# An antibody Fv against an actinomycete NIPSNAP domain

The binder covers a surface where helices lie beside β-strands on a NIPSNAP domain-containing protein from Actinomycetes. The patch mixes charged side chains with aromatic and aliphatic ones. All structures and binding effects described here come from computation, and none from measurement.

Target sequence: MIHELREYRALPGRAEDLHRRFADDTLALFAEFGLQVEGFWHEAGNRARIVYLLAFPDLEAADAHWARFQADPRWRALKARTESDGPLISEIRSTFLITPAYARS

Starting Fv: VH: QVQLVQSGAEVKKPGSSVKVSCKASGGTFSGFAFSWVRQAPGQGLEYLGYIDLYDGKTNYNEKFKGRVTITADKSTSTAYMELSSLRSEDTAVYYCARALIDFELDIIYIDVWGQGTMVTVSS VL: DVVMTQSPLSLPVTLGQPASISCRSSQSLDPRVLNYVLNWFQQRPGQSPRRLIYKTYLRDSGVPDRFSGSGSGTDFTLKISRVEAEDVGVYYCMQSEQFPLTFGQGTKLEIK

The two are predicted to dock like this:
């Protein structure tokens, strides 16, 4: 089991558009493609900073699931439509995380 | 996992064209791209361009624009690269490669390579 | 185009000893997206390239843990903790941030 921490910063004035895209469309697609969300948050007092945690069996699965999602015509059309007036996101950080032995239950 | 199998070696005269095929098997190609990279004898690697299998759009290294054409047939999972107006310096091994497109970040990277196709241009 | 410069170009190593290969880009690679843009390939004699490291530090499937990648900005490193006989070949870095994709010149690793 490996986790991926994703940290997004929305561009000024675009945070609610980004939240809407996640809420209305993107999270459902994540579930369909095996991008298993274990937590989804925004920074307290700052809706422009979104953080979520994904779980995968291993890194190979993570790569495969992301590739299938990025290839999906519905996602491609959604990104194009929602970003027709410019991008929503200024920064993305991804960190893959390994559970050390002492923290396994 | 995916395997890329390329067409056989070719010997060509200057001024002619060559078309190399690359067939993918053993995996999905949905949302990937075919990239083409060459390696002249004893030299490093040089990127030619790609075709996006989703929409058929191509992007070519400016160095080869006007001489390179990349196409694909989705029904056979086969990509093609054609290089025209061949010169002796085009003698190289030509590789196809699967390119992963991160559409969220607009980043492209190569993960799987074909076996290579030797193209020799000589008079 | 982004120019990738590898050092050294020739790397003779005693079996079992560590090896380190440097790759430098002519401009900073995507400071917004840490660790996503630098890749390392191995080309054994007579073979096509094989991906070793992608996203700067992630080992591809089947790559031994003696290989590691690191770096950011303009400076990137591939390390082999203990060189084995099967590690002979040419190693290339490649940047994925800007089109066209560009490779370093290659580093030929040999057992001395």

Numbering is sequential along each chain rather than by an antibody scheme. Binder residues are labelled heavy or light, and unlabelled residues are the target's. Each mutant is made from and compared with the template, the best design so far.

At the start, heavy CDR3 spans helices and strands: heavy E104 forms a salt bridge with R6 and a hydrogen bond to Y8, and heavy D106 pairs with K79. Heavy D52 pairs with R76, while the light chain covers L59, D63, R93, S94 and F96.

## The rim and heavy CDR3

Where heavy S30V and light Y57M are made, predicted affinity is preserved. The valine grazes A67 and A71, where serine has no lasting contact, and the methionine gives up the tyrosine's faint touch on S94, T95 and F96. Both positions seem peripheral, and the starting Fv remains the template.

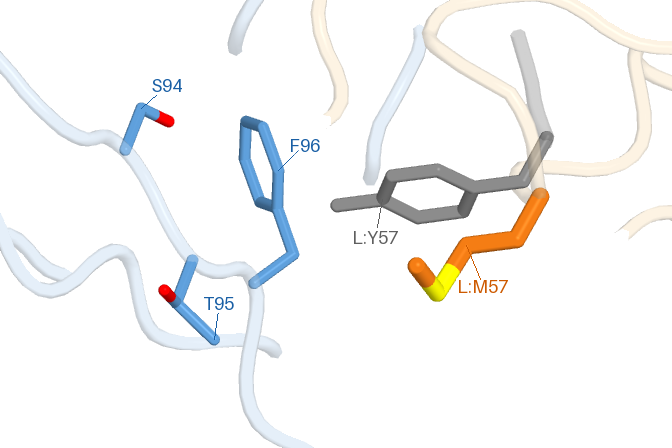
Light Y57M near target S94, T95 and F96, with the old side chain gray, the new one orange and target residues blue. Here and below, any dashes link polar atoms that lie close in one sampled model; a bond that most other predictions lack is treated as absent in the text.

Seemingly, the light L34F and light Y54N mutant's computed affinity is about the same as the template's. Phenylalanine rests against R93 as leucine does. Asparagine loses the tyrosine's hydrogen bond and packing with D63, while heavy L100 settles against A67, so that bond may be dispensable or compensated here.

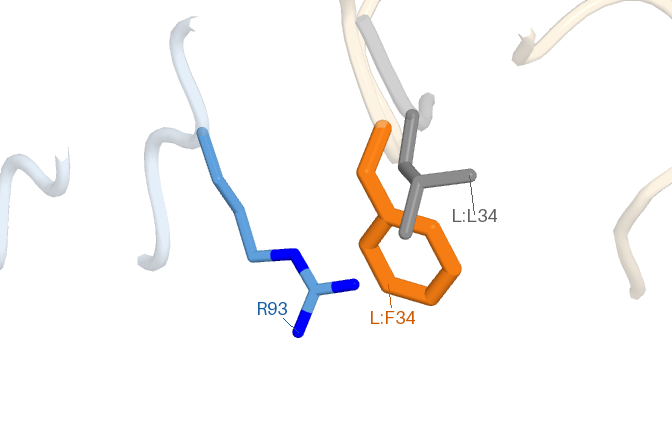
Light L34F beside target R93.

The predicted outcome of heavy I101L for engagement of the target is essentially no change. Either isomer only brushes Q70 and R76. Heavy L100 gains packing with A67 and heavy F103 with W75, but heavy E104 loses its backbone hydrogen bond to Q70.

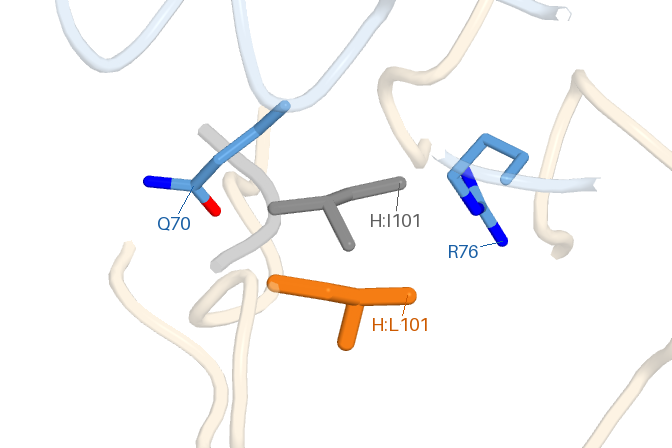
Heavy I101L near target Q70 and R76.

The model suggests that heavy L105F leaves affinity about where it was. The ring lies against I92, as leucine does, and finds no further partner. Heavy L100 gains A67, but heavy E104 loses its packing with Y8, and the loop's backbone hydrogen bonds from heavy F103 to K79 and heavy E104 to Q70 disappear.

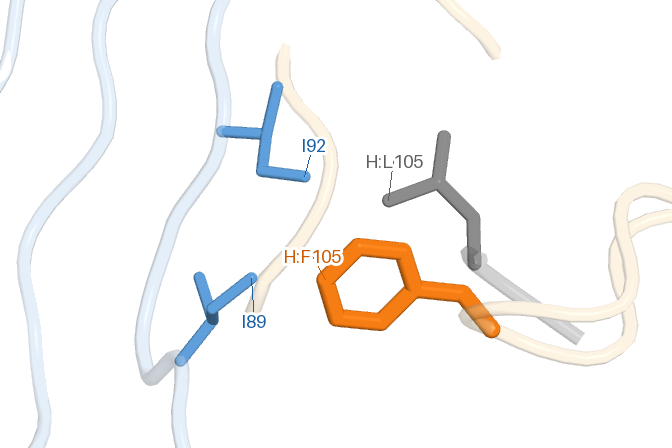
Heavy L105F with target I89 and I92.

Heavy I101Q appears inconsequential for predicted binding. A glancing contact becomes a backbone hydrogen bond to Q70, while heavy D102 loses its own bond to Q70 and takes over the R6 salt bridge from heavy E104. The loop seems mostly to trade partners.

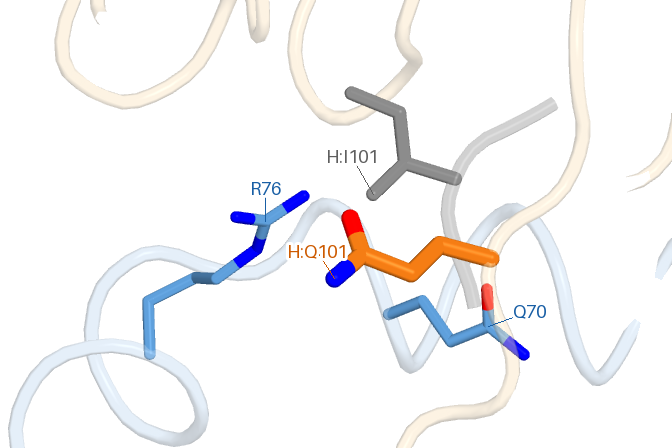
Heavy I101Q near target Q70 and R76.

For the heavy I101L and light V33A mutant, the modelled strength of binding persists. Alanine, like valine, only skims I92. Backbone hydrogen bonds form from heavy L101 to Q70 and from light L34 to I92, but heavy D102 and heavy E104 lose their bonds to Q70. None of the mutations so far is carried forward.

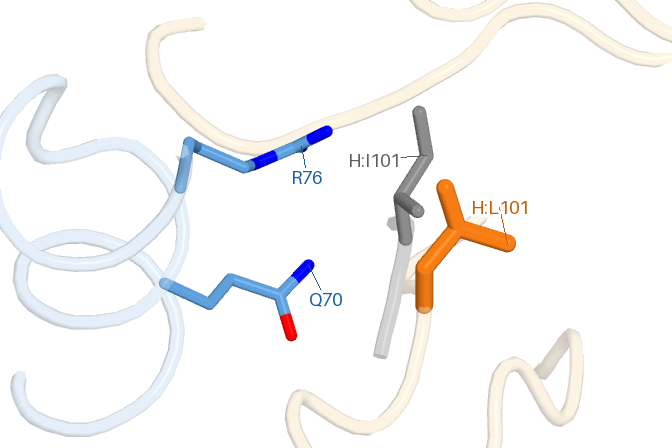
Heavy I101L with target Q70 and R76.

## The helical face and the neighbouring strand

Where heavy F34Y and heavy L100R are made, predicted affinity climbs. Leucine at heavy 100 hardly reaches A67, whereas arginine lies against it, forms a salt bridge with D63 and hydrogen-bonds to that residue's backbone. A long, positively charged side chain plausibly suits an alanine with an acid one helical turn away. Heavy F103 also shifts toward W66 and F69, shedding its backbone hydrogen bonds. Neither residue at heavy 34 keeps contact with the target, though an indirect contribution cannot be excluded. Both mutations enter the template.

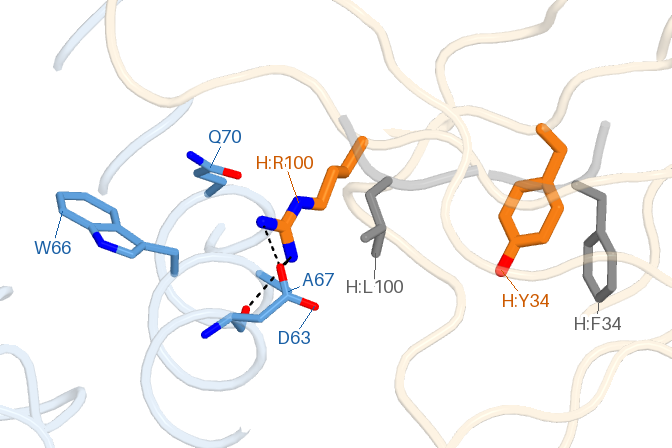
Heavy L100R and heavy F34Y with target D63, W66, A67 and Q70.

Seemingly, the heavy F103P and light L34P mutant's computed affinity is lower than the template's. Proline at heavy 103 retains W66, F69, Q70 and W75 but loses the ring's contact with target F30. Light P34 lets go of R93, and light Y54 no longer rests against D63. Lost packing or proline's restricted backbone could be responsible, and the pair is not kept.

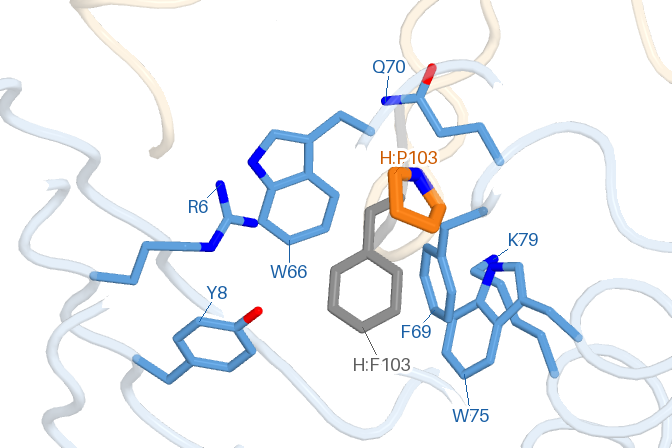
Heavy F103P among target W66, F69, Q70 and W75.

The predicted outcome of heavy I101Y, light V33A and light Y36L is no appreciable change in engagement. The new tyrosine leans on R76, which isoleucine only grazes, and light 33 still skims I92. Leucine at light 36 keeps S94 but cannot make the hydrogen bond to R6 that the template's tyrosine does. Heavy F103 rearranges and heavy R100 loses its salt bridge, so gains and losses may cancel. The template stands.

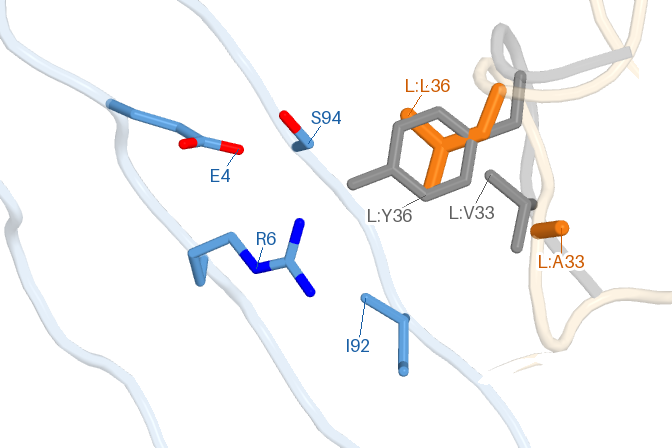
Light Y36L and light V33A near target R6, I92 and S94.

The model suggests that heavy D102E, heavy L105F and light L34P leave affinity higher than before. Glutamate, one methylene longer, hydrogen-bonds to Q70, which aspartate scarcely touches in the template. Phenylalanine spreads across I89, S90, E91 and I92, where leucine meets only I92. Proline maintains the contact with R93, while heavy E104 loses its packing with Y8. Heavy L105F alone is neutral in the starting Fv, so its broader fit probably depends on the surrounding changes. All three mutations join the template.

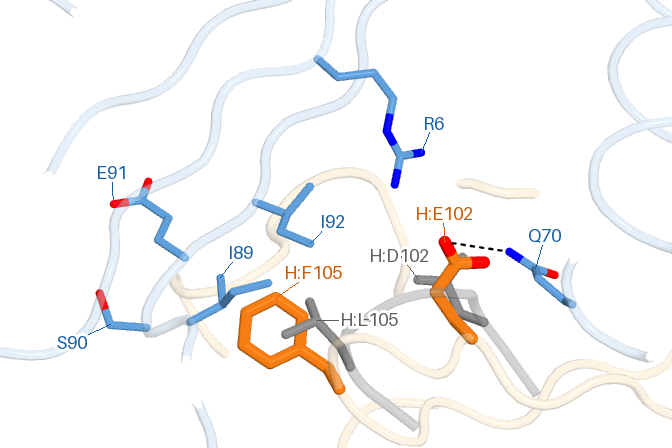
Heavy L105F and heavy D102E with target Q70 and I89 through I92.

## Heavy CDR3 around target Q70

Heavy R100Y with heavy E102Q appears strongly detrimental to predicted binding. Tyrosine still covers A67 and hydrogen-bonds to D63, but lacks the arginine's salt bridge and its bonds to Q70 and the D63 backbone. Glutamine loses the glutamate's bond to Q70, merely brushing it and R6. Charge likely matters at one or both positions, and neither mutation is kept.

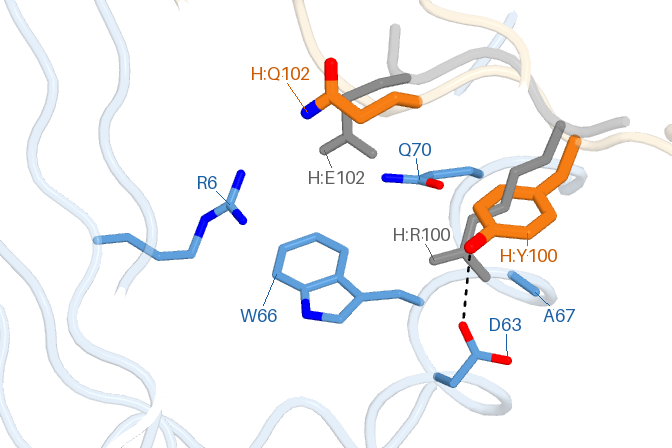
Heavy R100Y and heavy E102Q with target R6, D63, A67 and Q70.

For the heavy R100K and heavy F103Y mutant, the expected strength of binding shrinks sharply. No reliable bound arrangement emerges, so new contacts cannot explain the loss. In the template, the arginine engages D63, A67 and Q70, and the phenylalanine sits against Q70, W75 and K79. Lysine may be unable to reproduce arginine's hydrogen bonds despite its charge, or the tyrosine hydroxyl may fit poorly. The template is unchanged.

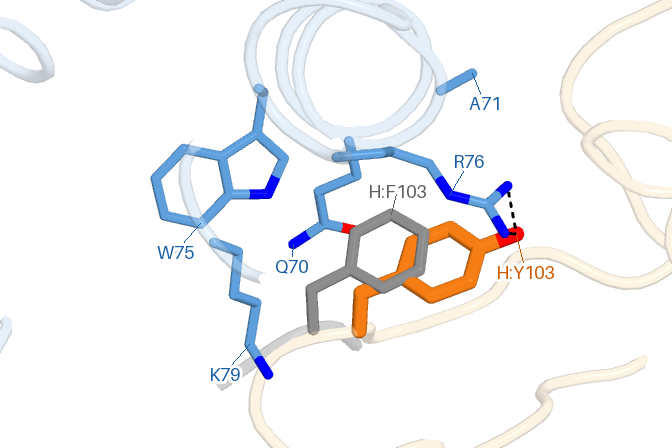
Heavy F103Y near target Q70, W75 and K79.

## Light CDR1 along the strand

Where light R32N is made, predicted affinity is preserved. The main-chain hydrogen bond with I92 survives, as might be expected of a bond that uses neither side chain. The arginine's packing with S90 and the salt bridge from heavy D106 to K79 vanish at no evident cost. The template keeps its arginine.

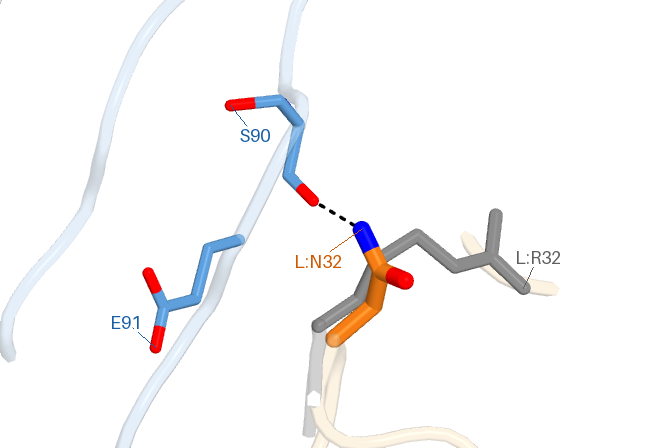
Light R32N beside target S90 and E91.

Seemingly, the light Y36M mutant's computed affinity is higher than the template's. Methionine keeps the packing with S94 and drops the hydrogen bond to R6. Around it, heavy F103 gains S94, heavy E104 regains its packing with Y8, and light P34 reaches E91. A flexible, unbranched side chain may let these neighbours settle closer. Leucine here, in an earlier template and with other mutations, brings no net gain, so removing the ring may not suffice. Light Y36M is carried forward.

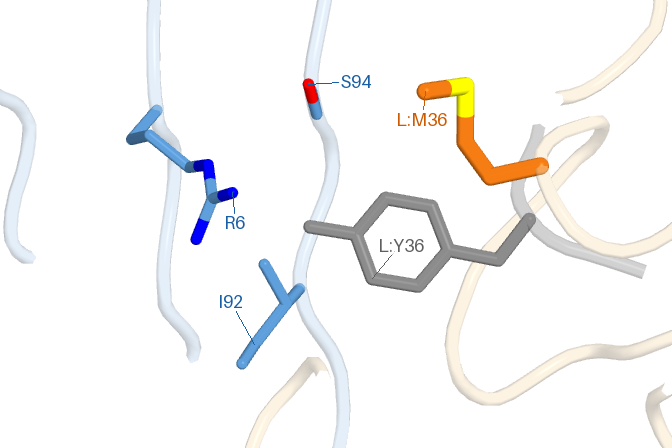
Light Y36M with target R6, I92 and S94.

## Heavy CDR1 and CDR3 against the helices

The predicted outcome of heavy G31V and heavy E104L for engagement of the target is a large loss. Valine meets A71, but the glycine's backbone hydrogen bond to R76 is gone and heavy F32 leaves A71. Leucine retains packing with W75, K79 and I89, yet loses the glutamate's contacts with Y8 and I92 and its hydrogen bonds to Y8 and K79. Heavy F103 also withdraws from R6 and S94. New bonds to Q70 and D63 elsewhere apparently do not compensate. Either mutation could be responsible, and neither is kept.

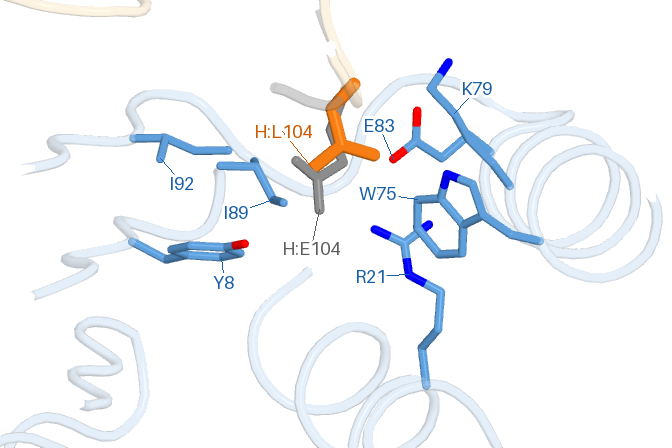
Heavy E104L among target Y8, W75, K79, I89 and I92.

The model suggests that heavy S30F, heavy R100M and light R32D leave affinity far lower than before. The mutant cannot be placed on the target with confidence, so its contacts are unknown. In the template, heavy S30 grazes A71, heavy R100 pairs with D63, and light R32 bonds to the I92 backbone. Methionine cannot form that salt bridge, a plausible cause, though the added ring or acid may also contribute. The template stays.

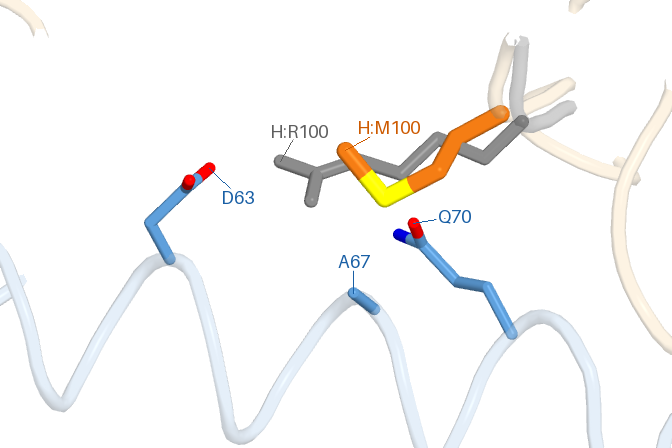
Heavy R100M, laid onto the template's pose, with target D63, A67 and Q70.

## The whole interface

The best design carries heavy F34Y, L100R, D102E and L105F, with light L34P and Y36M. It is predicted to bind far better than the starting Fv, and its interface is modelled with confidence.

Final Fv: VH: QVQLVQSGAEVKKPGSSVKVSCKASGGTFSGFAYSWVRQAPGQGLEYLGYIDLYDGKTNYNEKFKGRVTITADKSTSTAYMELSSLRSEDTAVYYCARARIEFEFDIIYIDVWGQGTMVTVSS VL: DVVMTQSPLSLPVTLGQPASISCRSSQSLDPRVPNMVLNWFQQRPGQSPRRLIYKTYLRDSGVPDRFSGSGSGTDFTLKISRVEAEDVGVYYCMQSEQFPLTFGQGTKLEIK

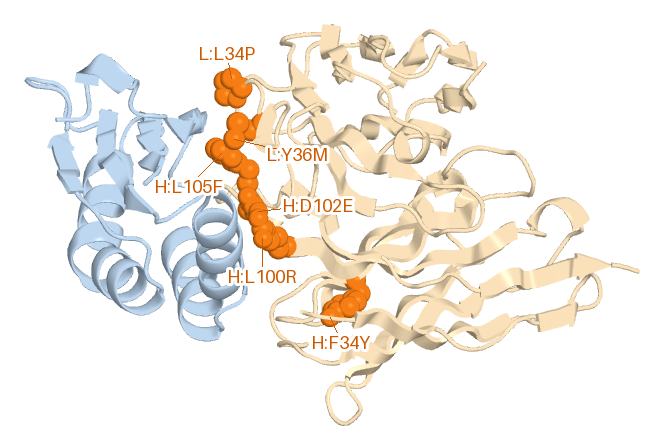
The final complex, with the target pale blue, the binder pale orange and side chains that differ from the start as orange spheres.

The predictions favor a heavy CDR3 that joins the helices to the strands. Arginine at heavy 100 pairs with D63 and lies over A67, glutamate at heavy 102 reaches Q70, and glutamate at heavy 104 hydrogen-bonds to Y8 among W75, K79 and I89. Phenylalanines at heavy 103 and 105 supply broad packing around I92. Heavy G31, heavy D52 and heavy Y54 engage R76, though the last two are untested.

On the light chain, the predictions favor methionine at light 36 against S94, and accept proline at light 34 alongside the favored heavy CDR3. The substitutions tried at heavy 101, light 33, light 54 and light 57 occur only in mutants with little predicted change.

The predictions chiefly disfavor disturbing the charged and aromatic residues of heavy CDR3. Every mutant that replaces heavy R100 fares far worse, even with lysine, and those replacing heavy E102, heavy F103 or heavy E104 also lose ground. Each carries more than one mutation, so the warning is firmer for this stretch of the loop than for any single side chain.